Engineer: The target is a NIPSNAP protein from Mycobacteriales, possibly just one domain of it: MLGERAAVGPGRPGTVSRWAGTARRDRRGRAYRRWMDDVKVYVIDTVVTKPGRGKDFVDAYLRDYAPGARERGMVLERVVVSPPMWLTGESNTVTATWALDGAAGWWAMTWRGRGDEAVRRWWADAAKFVVERTRSTAAAVADIERLADV

The starting minibinder is: SEEAFQKFLGEILADALEALGKALDADDAELSEVIEGILDDIKVKSKKYGMTADEVGLAQVKIFLKVVEVNKDNPSFVYRVWKTVEKILAV

Co-folded model of the target and the binder:
Amino acid sequence: MLGERAAVGPGRPGTVSRWAGTARRDRRGRAYRRWMDDVKVYVIDTVVTKPGRGKDFVDAYLRDYAPGARERGMVLERVVVSPPMWLTGESNTVTATWALDGAAGWWAMTWRGRGDEAVRRWWADAAKFVVERTRSTAAAVADIERLADV
Amino acid sequence: SEEAFQKFLGEILADALEALGKALDADDAELSEVIEGILDDIKVKSKKYGMTADEVGLAQVKIFLKVVEVNKDNPSFVYRVWKTVEKILAV
């Protein structure tokens, strides 16, 4: 990933030249790093479940995927289900939003996950519940310019 | 160390820009192979220089920003690179 990214914070569209920070005591790098750590990148998983398997997927996701995701630096902000009920004979669409500490946090998370056989196995095993999944990577509009400045 | 990080970054950046420069006309399958190769090169060199995941993450941010800069006149290629990276790294 990289390109345009979201993070938590005040709004501004991004360019690579937009560095801003408040430095203290020969800490331009330190203040810069702390400021960048407040900017979030979001990972949004959207999963269409097999008919009747919505709750099974969510239960497995929170039990078997989420702990490893947190170890890789992901913070779960929300999991929602559409329609807002468990369907017995139809698919649910589950959307999970995770936050990462800036662009570097996202890249480090994916690095850890790419080398992690347990993550690969989770997604392979989860296929028994899943018709399709997509992942989007996003940033708050306010943070786009700050994400490009590292 | 900072010296090791800069050597690591310099090597993987040069490798990535060379590989992507040769892939400007690649179809999606070829581009995916190129990007997998870049990621594998980063893995090999991260071990060579003893880089932590945080250091690799920072280096990758810097590489992608440079890819955007070098290709500022070809935003469709930048988009294709990003979408390919996102798909490969949907862990």

Analyst: All structures and outcomes here are computed predictions, with nothing measured in a lab.

Engineer: What does Phe64Val do in the binder's helix 3?

Analyst: It is predicted to bind far worse, so the starting sequence remains the parent. Phe64 only grazes the target's Trp107, while valine packs against it and the binder shifts. That added contact doesn't explain the loss, though a small, branched side chain may support the helices less well.

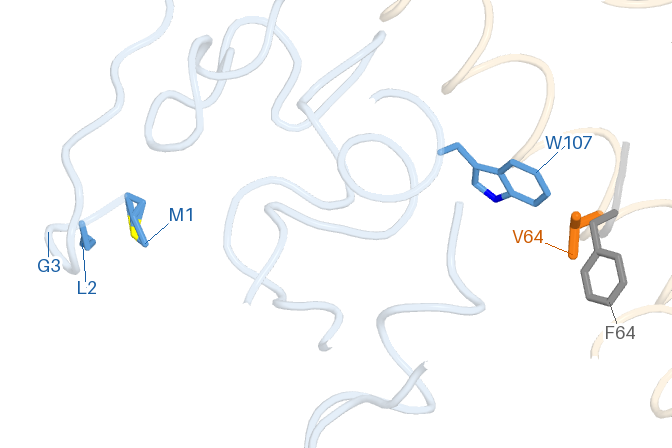
Phe64Val near target Trp107, with the old side chain gray, the new one orange and target residues blue. Only one of the repeated predictions is pictured each time, with dashes for its possible hydrogen bonds; a bond that most other predictions lack is treated as absent in the text.

Engineer: And Gln60Leu, in the same helix?

Analyst: This replacement is expected to help, and the design becomes the parent sequence. Glutamine lies against the target's Trp107, whereas leucine reaches both Trp107 and Trp111. A nonpolar side chain probably suits those two aromatic rings better. As the binder shifts, its Leu39 also meets Trp111, although its Glu86 and Ala90 each lose a hydrogen bond.

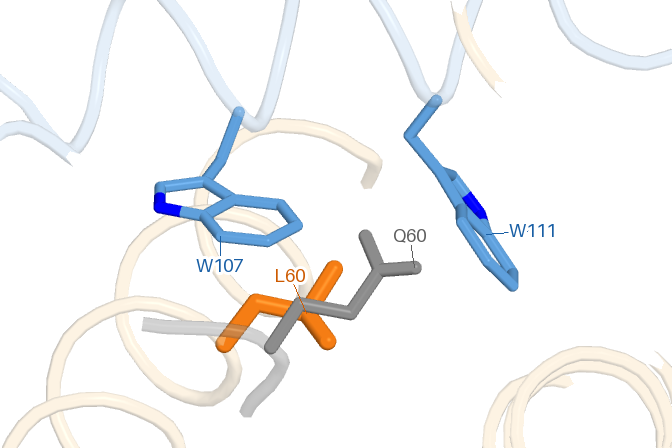
Gln60Leu with target Trp107 and Trp111.

Engineer: What about Leu65Lys in helix 3 with Tyr79His in helix 4?

Analyst: Predicted binding is about the same, and neither is kept. Leu65 rests on the target's Pro10, Ala148 and Val150. Lysine retains only Val150 but hydrogen-bonds to its backbone, perhaps an even trade. Tyr79 hardly reaches the target's Glu4, and histidine has no lasting contact.

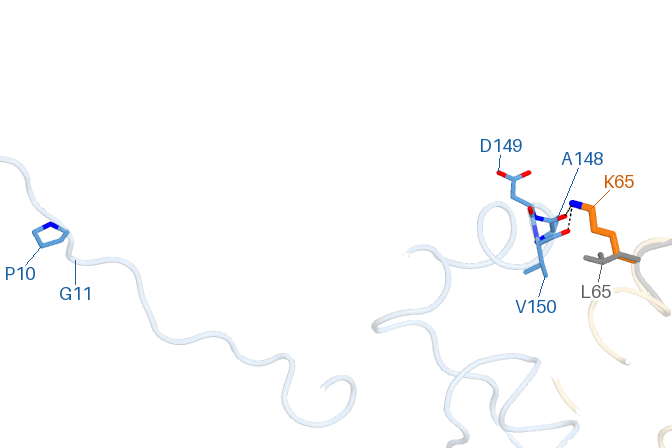
Leu65Lys near target Pro10, Ala148 and Val150.

Engineer: How does Leu89Tyr fare, at the end of helix 4?

Analyst: It makes little predicted difference, so leucine stays. Leucine already sits against the target's Trp107, Thr110 and Arg114. Tyrosine adds Trp111, but the binder's Val91 loses its packing against target Arg72. There seems to be room for a ring, with no net reward.

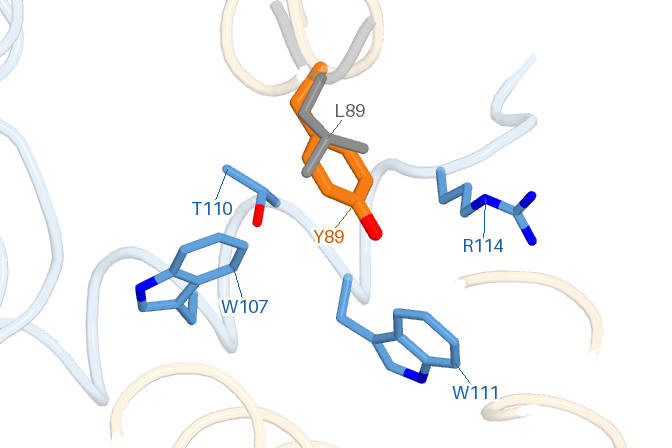
Leu89Tyr with target Trp107, Thr110, Trp111 and Arg114.

Engineer: Suppose Ala53Met in helix 3 comes with Val91Arg at the binder's C-terminal tip?

Analyst: The pair is expected to hurt badly and is dropped. In the parent sequence, Ala53 touches the target's Arg112, while Val91 lies against Arg72 and Gly113 and makes backbone hydrogen bonds to Tyr65 and Arg72. Afterward, the binder has no reliable placement. Methionine might crowd its site, or arginine might be repelled by the target's arginines, but the two effects can't be separated.

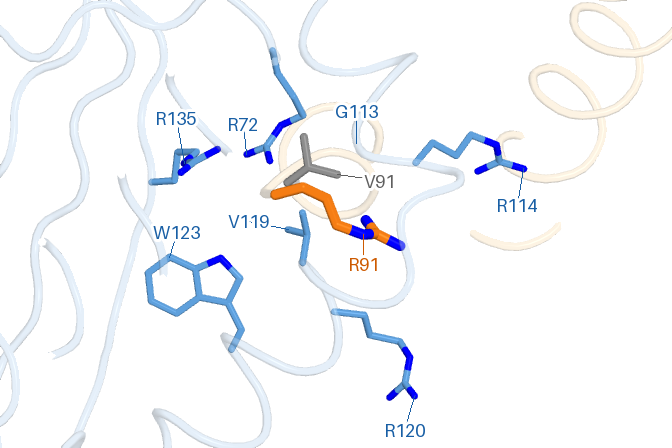
Val91Arg near target Arg72, Arg114, Arg120 and Arg135.

Engineer: What happens with Phe64Leu in helix 3?

Analyst: The design is predicted to bind far worse, so phenylalanine stays. Its ring only brushes the target's Val8 and Trp107. Leucine settles onto Trp107, the binder moves, and its Trp82 leaves Val8. As with valine, closer nonpolar contact with Trp107 accompanies a large loss that the contacts alone don't account for.

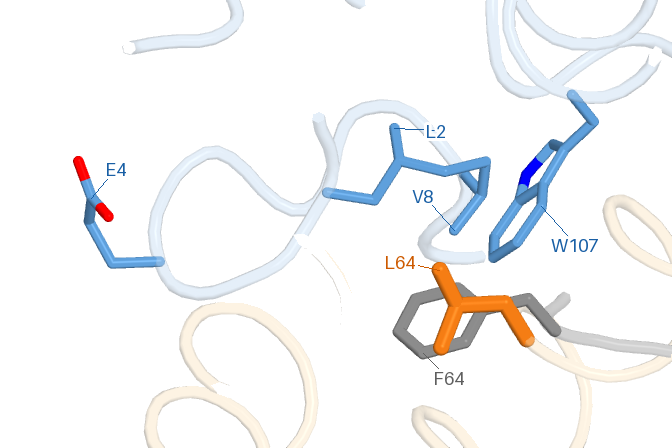
Phe64Leu near target Val8 and Trp107.

Engineer: And Leu89Phe with Val91Phe, at the end of helix 4 and the tip?

Analyst: Together they leave predicted binding roughly unchanged, and the parent sequence stands. Phe91 extends valine's packing to the target's Thr110, Arg114 and Val119, and one backbone hydrogen bond moves from Arg72 to Arg135. Phe89 keeps Thr110 and Arg114 but gives up leucine's contact with Trp107. A gain at one position may offset a loss at the other.

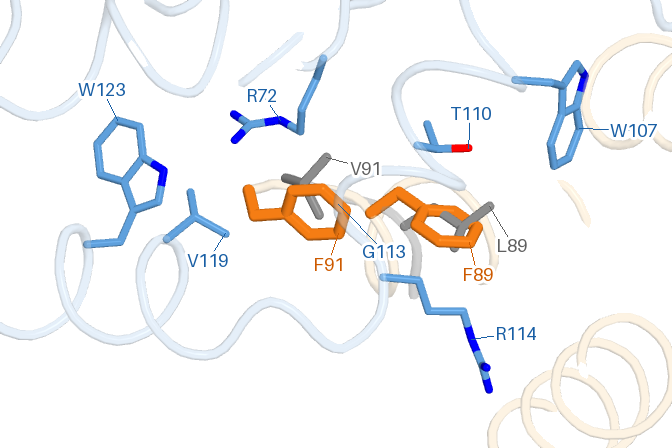
Leu89Phe and Val91Phe with target Trp107, Thr110, Arg114 and Val119.

Engineer: What does Val91Glu do at the tip?

Analyst: It is expected to hurt and isn't kept. Glutamate forms a salt bridge with the target's Arg120 and touches Val119, but loses valine's packing on Arg72 and Gly113 and its backbone hydrogen bond to Arg72. The charge pairing apparently doesn't repay those losses and the cost of shedding water.

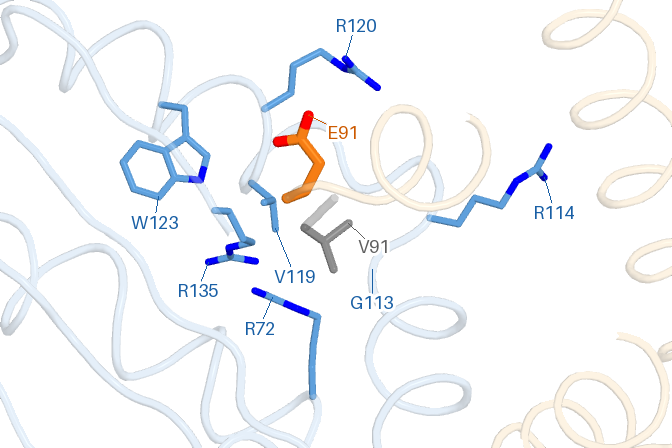
Val91Glu near target Arg72, Gly113, Val119 and Arg120.

Engineer: How about Glu86Leu with Leu89Ile, both in helix 4?

Analyst: That design is predicted to bind worse, so both are discarded. Glu86 hydrogen-bonds to Thr137 on a target strand, which leucine's side chain cannot do, and leucine leans on Trp106 instead. Ile89, branching closer to the backbone, keeps Thr110 but loses Trp107 and Arg114. Either change could be responsible.

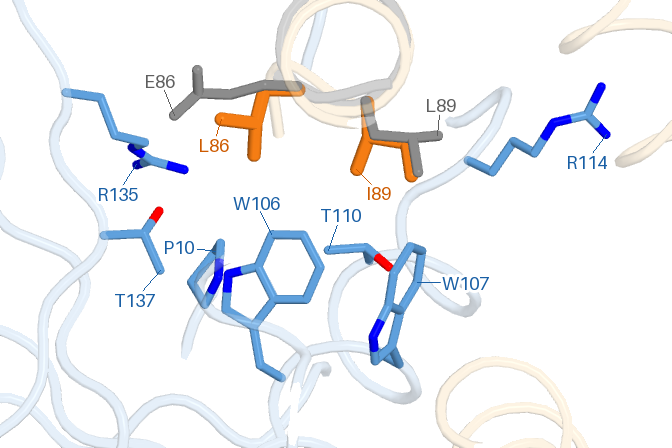
Glu86Leu and Leu89Ile with target Trp106, Trp107, Thr110, Arg114 and Thr137.

Engineer: What if Glu86Asp in helix 4 is paired with Val91Ile at the tip?

Analyst: Predicted binding is worse, and the parent sequence is unchanged. Aspartate keeps the charge but is one carbon shorter, and it only skims the target's Trp106 and Thr137, without the hydrogen bond. Ile91 holds valine's contacts and adds Met109, Thr110 and Val119. The lost bond is the likelier cause, though neither replacement is isolated.

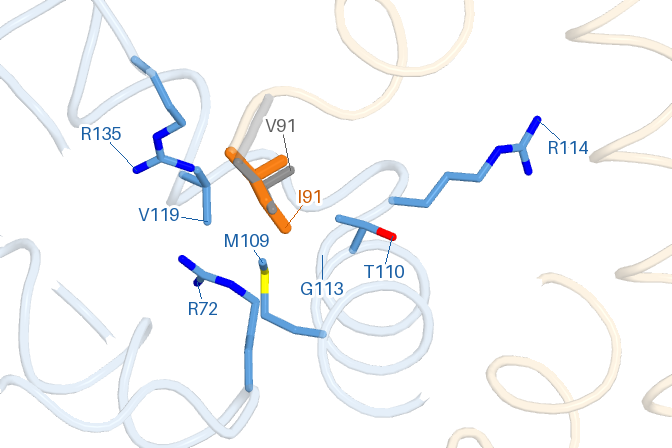
Val91Ile near target Arg72, Met109, Thr110, Gly113 and Val119.

Engineer: And Val91Asn at the tip?

Analyst: It is expected neither to help nor to hurt, so valine remains. Asparagine preserves the backbone hydrogen bonds to the target's Tyr65 and Arg72, adds a bond to Thr110's backbone, and swaps packing on Arg72 for Val119. A small, neutral polar group seems tolerable here when it finds a partner.

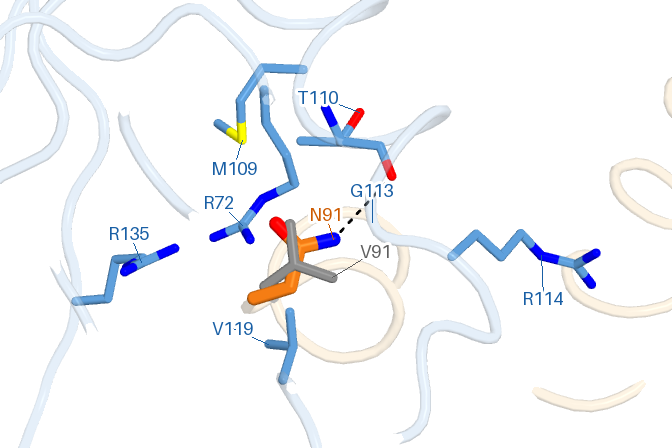
Val91Asn near target Arg72, Thr110, Gly113 and Val119.

Engineer: What about Val91Phe on its own?

Analyst: This design is predicted to bind better and becomes the parent sequence, with Leu60 carried along. The ring trades valine's contact with the target's Arg72 for Thr110, Arg114 and Val119, keeps Gly113, and probably fills the site more fully. Its backbone bonds to Tyr65 and Arg135. The binder's Glu86 and Ala90 also regain hydrogen bonds, to the backbone of target Thr137 and to Arg133 respectively. This suggests that Leu89Phe cancels the benefit in the earlier pair.

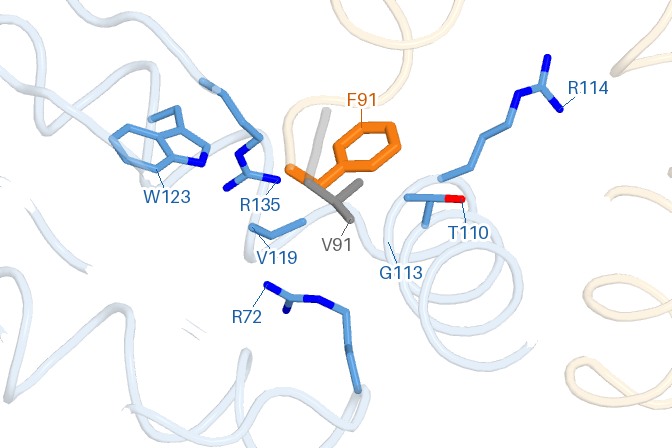
Val91Phe with target Thr110, Gly113, Arg114, Val119 and Arg135.

Engineer: What does adding a hydroxyl there, with Phe91Tyr, do?

Analyst: It is expected to hurt, so Phe91 stays. Tyrosine leaves the target's Gly113, Arg114 and Val119 for Val43, Trp106 and Met109, hydrogen-bonding to Trp106. The binder shifts, and its Trp82 loses contact with target Thr137 while its Glu86 loses the bond to that residue's backbone. Satisfying the hydroxyl may pull helix 4 out of position.

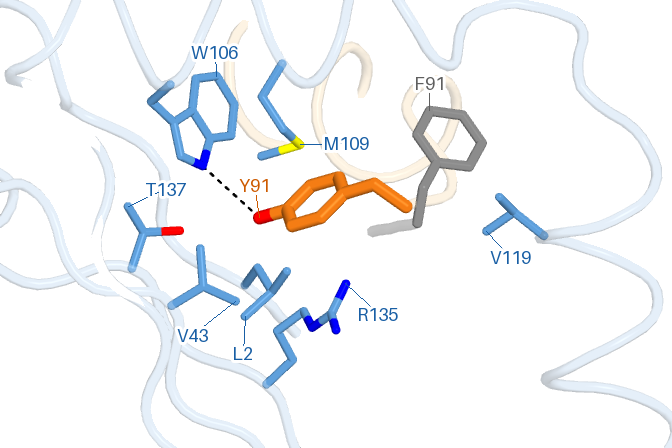
Phe91Tyr near target Val43, Trp106, Met109 and Arg135.

Engineer: How do Val61Ala and Phe64Gln fare together in helix 3?

Analyst: The pair is predicted to bind better, and both enter the parent sequence. Ala61 keeps valine's contacts with the target's Ala103 and Ala104 and exchanges Trp107 for Val150. Gln64 replaces phenylalanine's packing on Ala6 and Trp107 with a hydrogen bond to Trp107, something valine and leucine side chains cannot offer. The binder's Leu58 and Leu60 pick up target Ala104 and Trp111, respectively. Less bulk may let the helix sit closer, but neither replacement can be credited alone.

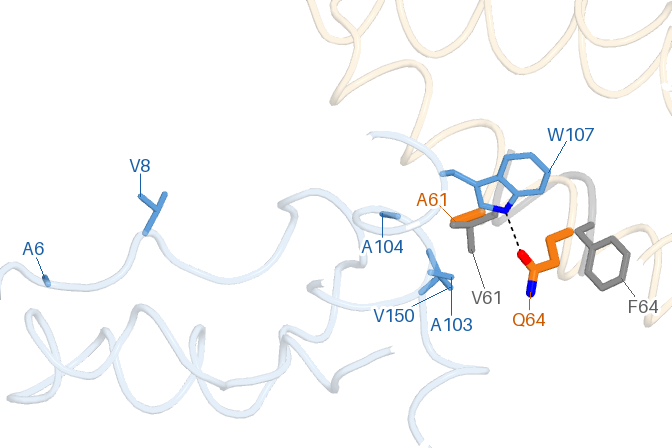
Val61Ala and Phe64Gln with target Ala103, Ala104, Trp107 and Val150.

Engineer: And Leu65Ala in helix 3 with Phe91Val at the tip?

Analyst: Predicted binding stays about level, and neither is adopted. Alanine scarcely reaches the target's Ala148 and Val150, which leucine covers. Valine loses Arg114 but keeps Thr110, Gly113 and Val119, with backbone bonds to Tyr65 and Arg72. Valine now preserves most of the ring's contacts, so phenylalanine's advantage may depend on the rest of the binder.

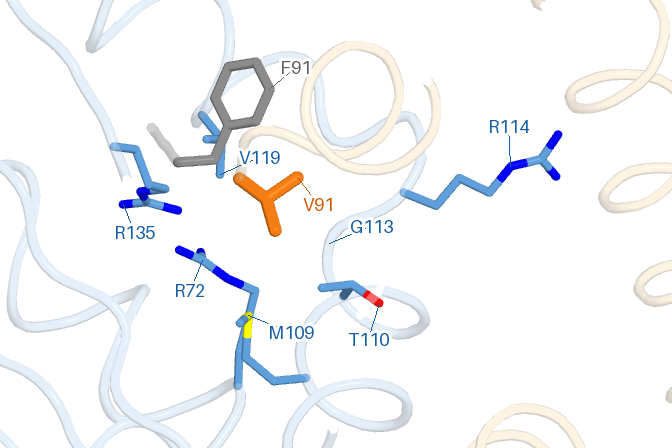
Phe91Val near target Arg72, Thr110, Gly113, Arg114 and Val119.

Engineer: What about Leu58Met with Leu65His, both in helix 3?

Analyst: No real change in binding is predicted, so both leucines stay. Position 58 moves from the target's Ala104 to Trp19 as the binder shifts. Histidine keeps leucine's contacts with Ala148 and Val150 and hydrogen-bonds to Ala148's backbone. Position 65 again looks tolerant, although it is only ever changed alongside another residue.

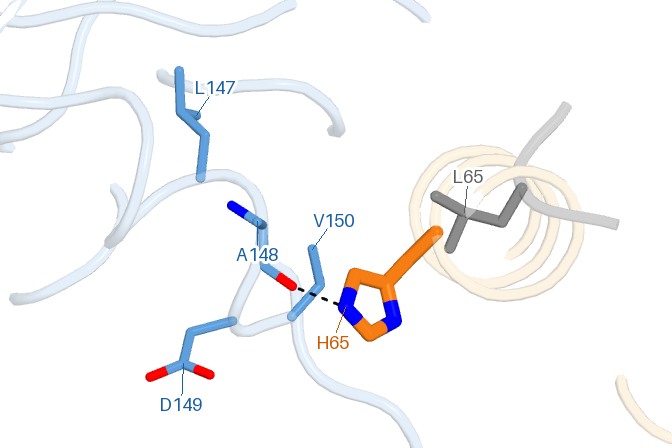
Leu65His near target Ala148 and Val150.

Engineer: Which design comes out best overall?

Analyst: The one carrying Gln60Leu, Val61Ala, Phe64Gln and Val91Phe. It is predicted to bind far better than the starting sequence, with a confidently modelled interface: SEEAFQKFLGEILADALEALGKALDADDAELSEVIEGILDDIKVKSKKYGMTADEVGLALAKIQLKVVEVNKDNPSFVYRVWKTVEKILAF

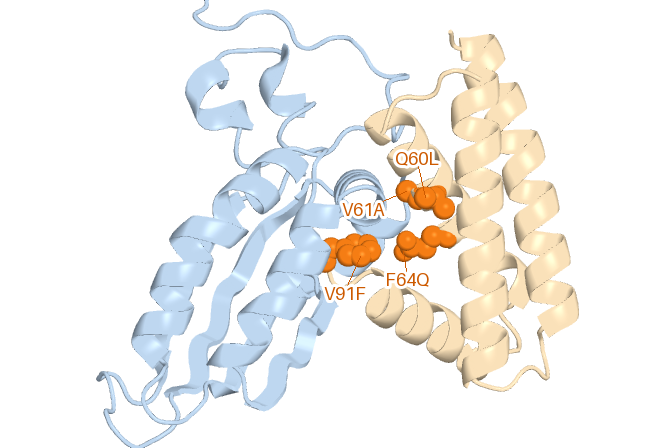
The final complex, with the target pale blue, the binder pale orange and side chains that differ from the start as orange spheres.

Engineer: What does this target want from a binder?

Analyst: The predictions favor nonpolar cover for its Trp106, Trp107 and Trp111. The binder's Leu60 spans Trp107 and Trp111, supported by Leu39, Ile42 and Val56 on Trp111, and by Trp82, Val85 and Leu89 around Trp106 and Trp107. Binder Glu36 and Asp40 pair with target Arg114, and Asp54 with Arg112, though those acids are never varied.

On the binder's helix 3, the predictions favor a small Ala61 together with a hydrogen-bonding Gln64, while position 65 accepts several kinds of side chain. On helix 4, they favor glutamate at 86, long enough to reach target Thr137, and leucine at 89, where tyrosine does about as well. The tip suits an uncharged residue, with phenylalanine the best supported.

They disfavor valine or leucine at 64 and glutamate or tyrosine at 91. Arginine at 91, methionine at 53, isoleucine at 89 and replacements for Glu86 also warrant caution, though the evidence against them comes only from paired changes.